Engineer: Which surface of the target does the binder cover?

Analyst: A mostly helical face of a Lachnospiraceae protein annotated as containing a sporulation initiation factor Spo0A C-terminal domain. It combines hydrophobic side chains, charged residues and a loop. Every structure and outcome here is a computed prediction, with no assay behind it.

Engineer: The target sequence is MDEIHKLLWRIGLRPNYVGYHYLAYAIKLVTEDETYLFNVTKRLYPEIASHSGTKVKNVERAIRSLITNYWDQFGGSYLSHLFGCPIVTKPYTREFIAILANILKLNTYV

The starting nanobody, numbered sequentially along its chain, is QVQLQESGGGLVQAGGSLRLSCAASGYTFSINLMGWYRQAPGKEREFVAAIFRAGLTFYADSVKGRFTISRDNAKNTVYLQMNSLKPEDTAVYYCAAATDDDLEYDYWGQGTQVTVSS

What does replacing the binder's Phe52 with tryptophan, Phe52Trp, do?

Analyst: The modelled interface deteriorates. In CDR2, Phe52 rests against the target's Arg94, Glu95 and Ala98, whereas the mutant has no reliable pose. The larger ring may not fit there.

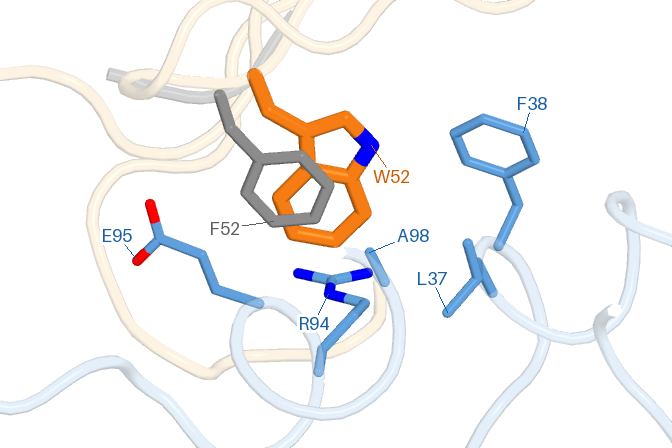
Phe52Trp near target Arg94, Glu95 and Ala98, with the old side chain gray, the new one orange and target residues blue. Throughout, dashed lines are the polar contacts of just the one model drawn; the discussion ignores those that don't recur across predictions.

Engineer: And Phe58Tyr, also in CDR2?

Analyst: This improves the modelled interface and becomes the working design. The ring stays against the target's Glu34, Leu37 and Phe38 but leaves its Ala98. A hydroxyl may suit this partly polar spot, though no new hydrogen bond explains the gain.

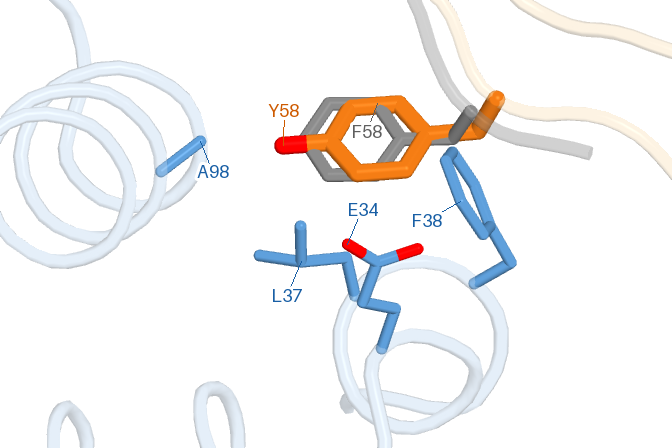
Phe58Tyr with target Glu34, Leu37, Phe38 and Ala98.

Engineer: What about Arg53Glu/Leu56Trp/Asp101Asn?

Analyst: The modelled interface deteriorates sharply, leaving no dependable pose. Arg53 has a salt bridge to target Glu95, Leu56 nestles among target Phe83, Ala98, Ile99 and Asn102, and Asp101 hydrogen-bonds to target Thr93. Charge reversal, extra bulk or the lost charge could each be responsible.

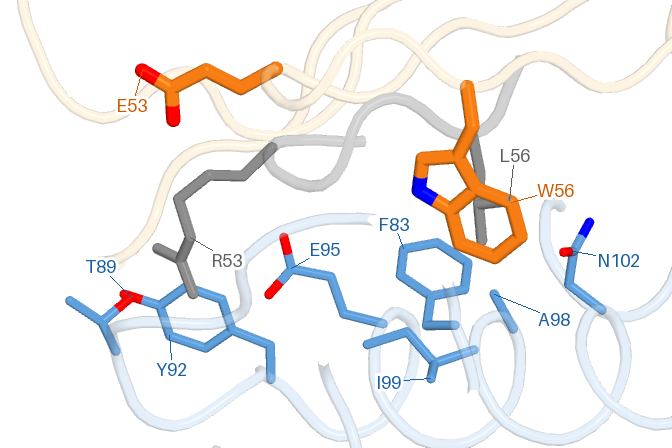
Arg53Glu and Leu56Trp with target Phe83, Glu95, Ala98, Ile99 and Asn102.

Engineer: How does Leu103Ser/Glu104Asp in CDR3 fare?

Analyst: The modelled interface improves, and both replacements join the working design. Position 103 keeps its backbone hydrogen bond to target Arg94. Asp104 retains glutamate's bond to target Thr41, meets Asn39 and bonds to the Val40 backbone, so the shorter acid may fit that loop better. Binder Asn32 also gains a hydrogen bond to target Glu95. This mutant alone cannot apportion credit.

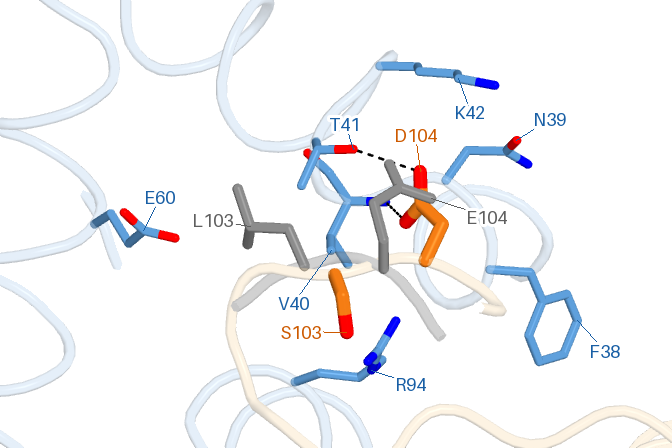
Leu103Ser/Glu104Asp with target Asn39, Val40, Thr41 and Arg94.

Engineer: What happens with Tyr58Trp/Ser103Arg?

Analyst: Here the modelled interface deteriorates. Trp58 touches the target's Leu37 and Ala98 but gives up Glu34 and Phe38. Arg103 makes only the backbone bond that serine does, and binder Asn32 loses its bond to target Glu95. The bigger ring may sit less well, but either replacement could contribute.

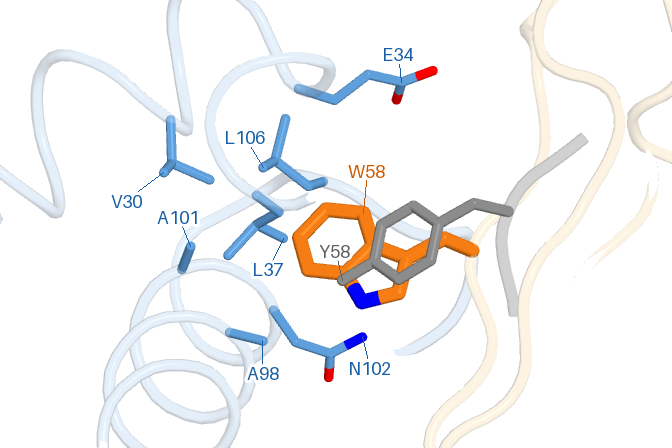
Tyr58Trp with target Glu34, Leu37 and Ala98.

Engineer: And Tyr58Ile/Asp100Leu/Ser103Asp?

Analyst: The modelled interface deteriorates greatly. Ile58 reaches only target Glu34, perhaps for lack of a broad ring. Leu100 keeps the backbone bond to target Arg94 and adds contact with Tyr92, while Asp103 has no lasting partner. Binder Arg53 and Ala54 both lose their bonds to target Glu95, so the disturbance extends beyond the replaced positions.

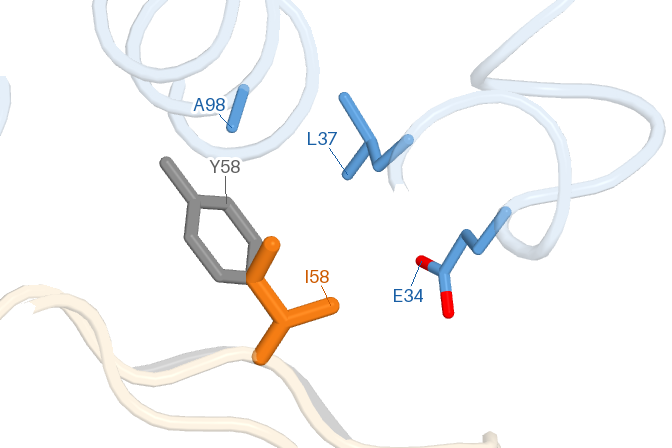
Tyr58Ile with target Glu34, Leu37 and Ala98, the old binder overlaid on the new pose.

Engineer: What comes of Leu33Val/Leu56Phe/Asp104Glu?

Analyst: A large deterioration of the modelled interface. Leu33, in CDR1, lies against target Phe38 and Arg94; the shorter valine only grazes Arg94. Phe56 loses target Asn102, and Glu104 trades the loop hydrogen bonds for contact with target Lys42. Binder Phe52 picks up target Phe38, but binder Asn32 releases target Glu95. No single replacement can be blamed.

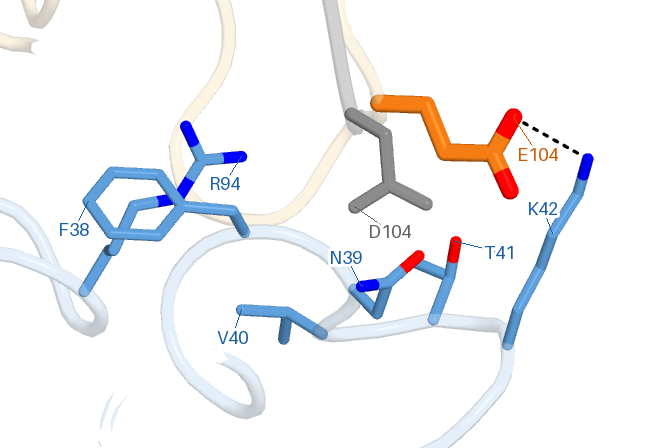
Asp104Glu with target Asn39, Val40, Thr41 and Lys42.

Engineer: What does Arg53Gln do?

Analyst: The modelled interface is essentially unchanged, so arginine stays. The salt bridge to target Glu95 gives way to a faint touch, while binder Asp104 gains a bond to the target's Lys42 backbone. That salt bridge appears dispensable here.

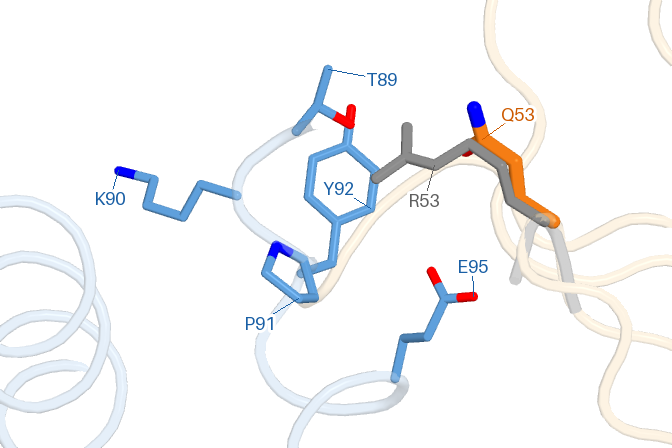
Arg53Gln with target Lys90, Tyr92 and Glu95.

Engineer: How about Asp101Glu in CDR3?

Analyst: With this the modelled interface improves, giving a new working design. Glutamate keeps the salt bridge to target Arg64, the contact with Tyr92 and the hydrogen bond to Thr93. It drops bonds to the target's Thr93 and Arg94 backbone but now lies against Arg64. The extra methylene plausibly lets it meet that arginine more comfortably.

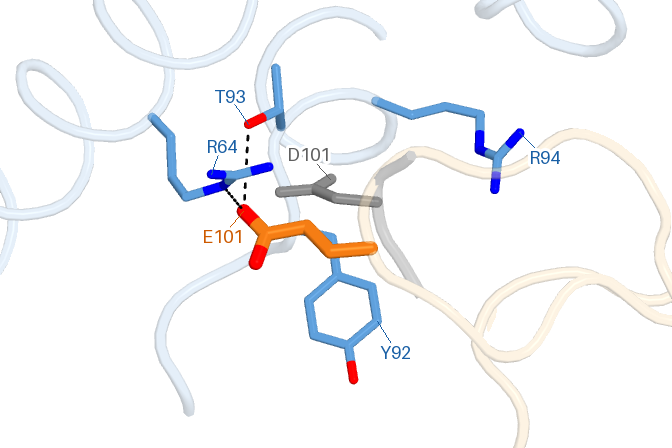
Asp101Glu with target Arg64, Tyr92, Thr93 and Arg94.

Engineer: And Asn32Glu in CDR1?

Analyst: The modelled interface holds about level, and the replacement is not kept. Asparagine touches target Tyr92 and hydrogen-bonds to Glu95. Glutamate adds a salt bridge to target Arg94 and bonds to the Glu95 backbone, but sits near Glu95's negative charge. Attraction and repulsion may cancel.

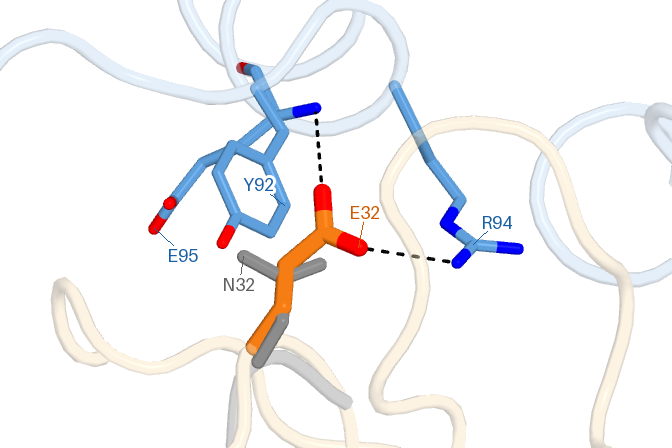
Asn32Glu with target Tyr92, Arg94 and Glu95.

Engineer: What about Asp104Glu by itself?

Analyst: The modelled interface deteriorates. In the working design, Asp104 bonds to the backbone of target Val40, Thr41 and Lys42, and to Thr41's side chain. Glutamate keeps only that last bond, and binder Phe52 loses target Leu37. Since the charge is the same, length seems to matter.

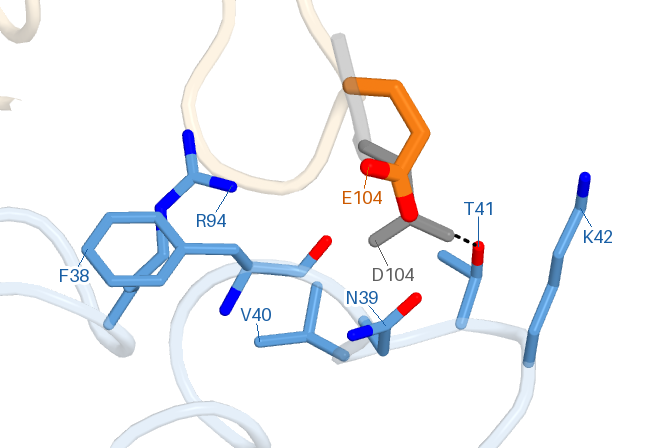
Asp104Glu with target Val40, Thr41 and Lys42.

Engineer: And Asp104Thr?

Analyst: The modelled interface deteriorates severely. Threonine contacts target Phe38 and hydrogen-bonds to its backbone and to Asn39, abandoning aspartate's network further along the loop. Binder Glu101 also stops lying against target Arg64. A hydroxyl apparently cannot stand in for a carboxylate that accepts several hydrogen bonds at once.

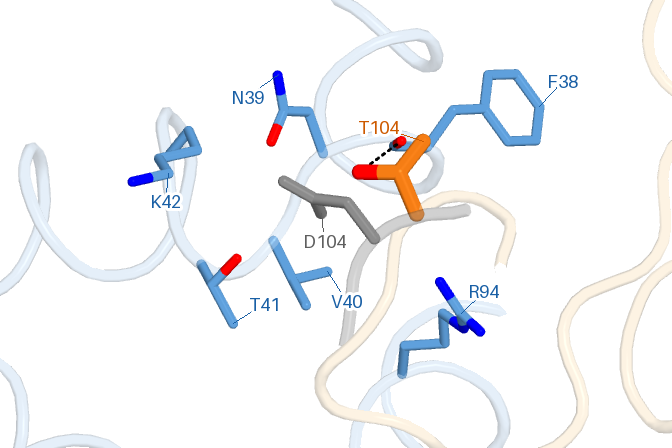
Asp104Thr with target Phe38, Asn39, Val40 and Thr41.

Engineer: What does Leu56Pro do in CDR2?

Analyst: It makes the modelled interface deteriorate markedly. Of leucine's target partners, Phe83, Ala98, Ile99 and Asn102, only Phe83 remains. Proline probably reaches too little of this largely hydrophobic patch, and may also constrain the binder's backbone.

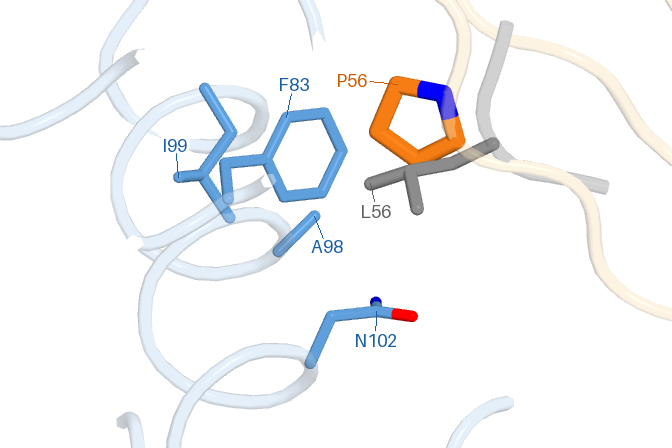
Leu56Pro with target Phe83, Ala98, Ile99 and Asn102.

Engineer: And Ala98Leu, in the binder's CDR3?

Analyst: The modelled interface deteriorates. Alanine just brushes target Arg94 and leucine presses against it, but binder Phe52 loses target Leu37 and binder Arg53 loses its salt bridge to target Glu95. The added bulk may shift the neighbouring loops.

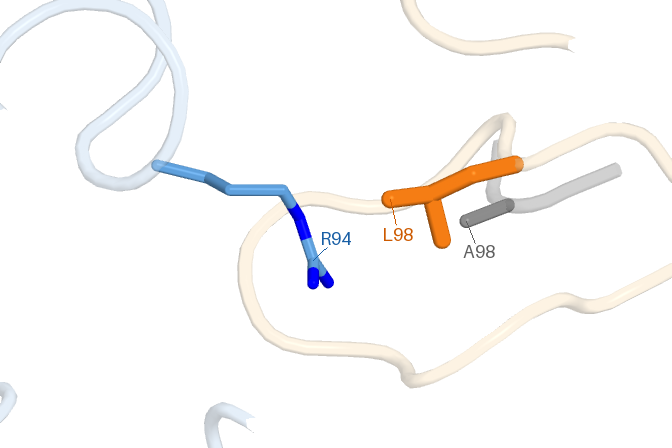
Binder Ala98Leu with target Arg94.

Engineer: How does Asp104Gly fare?

Analyst: Deterioration of the modelled interface follows. Glycine only skims target Phe38, Thr41 and Arg94, and aspartate's hydrogen bonds vanish, presumably because no side chain remains to anchor the loop. The contacts do not explain why this costs less than threonine.

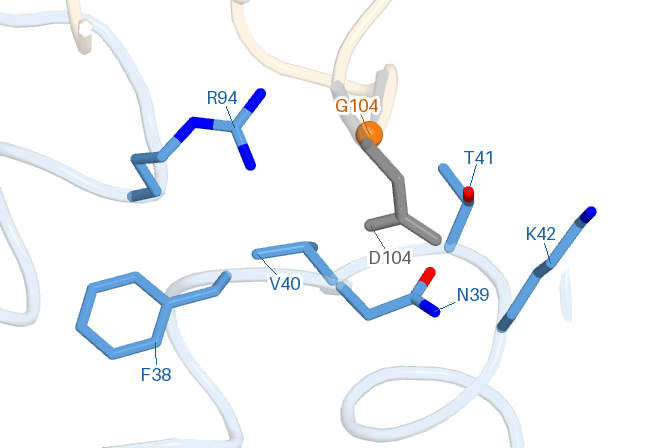
Asp104Gly with target Phe38, Thr41 and Arg94.

Engineer: What about Leu56Ile/Tyr105Phe?

Analyst: There is little change in the modelled interface, and neither is carried forward. Ile56 keeps target Phe83, Ala98 and Ile99 but loses Asn102. In CDR3, Phe105 settles against target Phe38, which tyrosine hardly reaches. The replacements could be individually neutral or could offset each other.

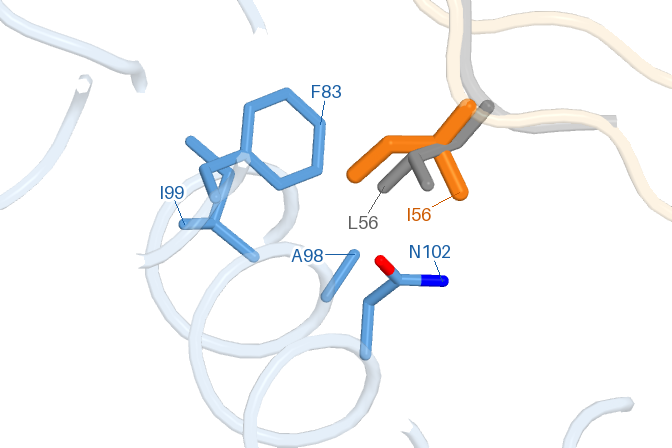
Leu56Ile with target Phe83, Ala98, Ile99 and Asn102.

Engineer: And Asn32Ser/Ala54Val/Tyr105Phe?

Analyst: The modelled interface improves, and the working design takes all three. Ser32 preserves asparagine's contact with target Tyr92 and bond to Glu95. In CDR2, Val54 exchanges alanine's contact and backbone bond with target Glu95 for packing against Phe83 and Ile99. Phe105 again meets target Phe38. Fuller hydrophobic coverage is a plausible reason, though no replacement is isolated.

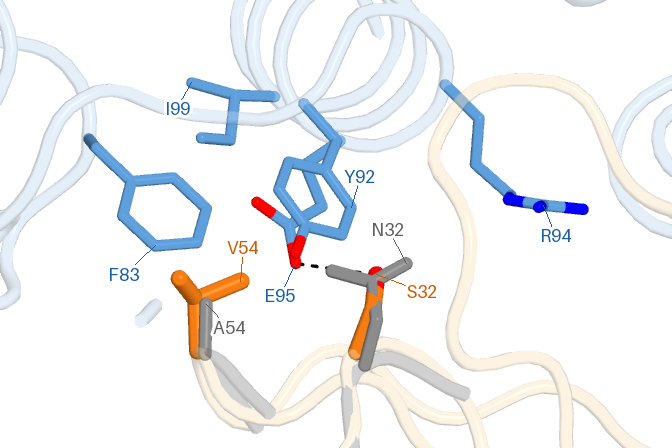
Asn32Ser and Ala54Val with target Phe83, Tyr92, Glu95 and Ile99.

Engineer: Which design is best overall?

Analyst: That one, carrying Asn32Ser/Ala54Val/Phe58Tyr/Asp101Glu/Leu103Ser/Glu104Asp/Tyr105Phe. Its modelled interface is confidently predicted and greatly improved over the start.

Its sequence is QVQLQESGGGLVQAGGSLRLSCAASGYTFSISLMGWYRQAPGKEREFVAAIFRVGLTYYADSVKGRFTISRDNAKNTVYLQMNSLKPEDTAVYYCAAATDEDSDFDYWGQGTQVTVSS

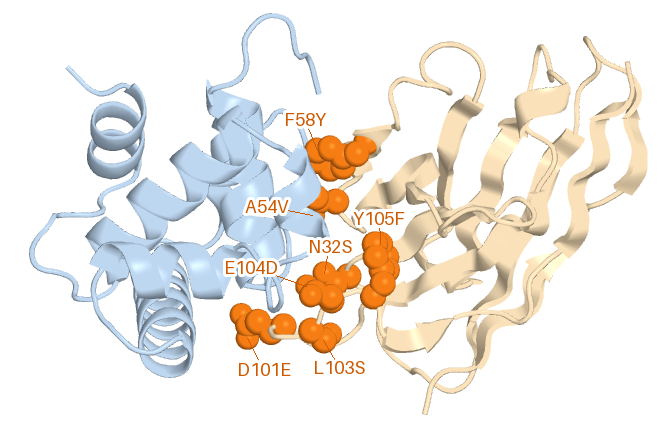
The final complex, with the target pale blue, the binder pale orange and side chains that differ from the start as orange spheres.

Engineer: So what does this target want from a binder?

Analyst: The predictions favor well-fitted hydrophobic side chains over two patches. Target Phe38 and its neighbours are covered by binder Leu33, Tyr58, Phe105 and framework Phe47 and Ala50. The patch around target Phe83, Ala98 and Ile99 takes binder Val54 and Leu56, with Phe52 alongside at target Arg94 and Glu95.

Among polar contacts, they favor glutamate at binder 101 facing target Arg64, and specifically aspartate at 104 for the target's Val40 to Lys42 backbone. Binder 100 and 103 hold target Arg94 through their backbones, while 32 and 53 tolerate some polar alternatives.

They disfavor tryptophan at binder 52, proline at 56, leucine at 98, and glutamate, threonine or glycine at 104. Tryptophan or isoleucine at 58 and aromatics at 56 also look unpromising, although those appear only alongside other replacements.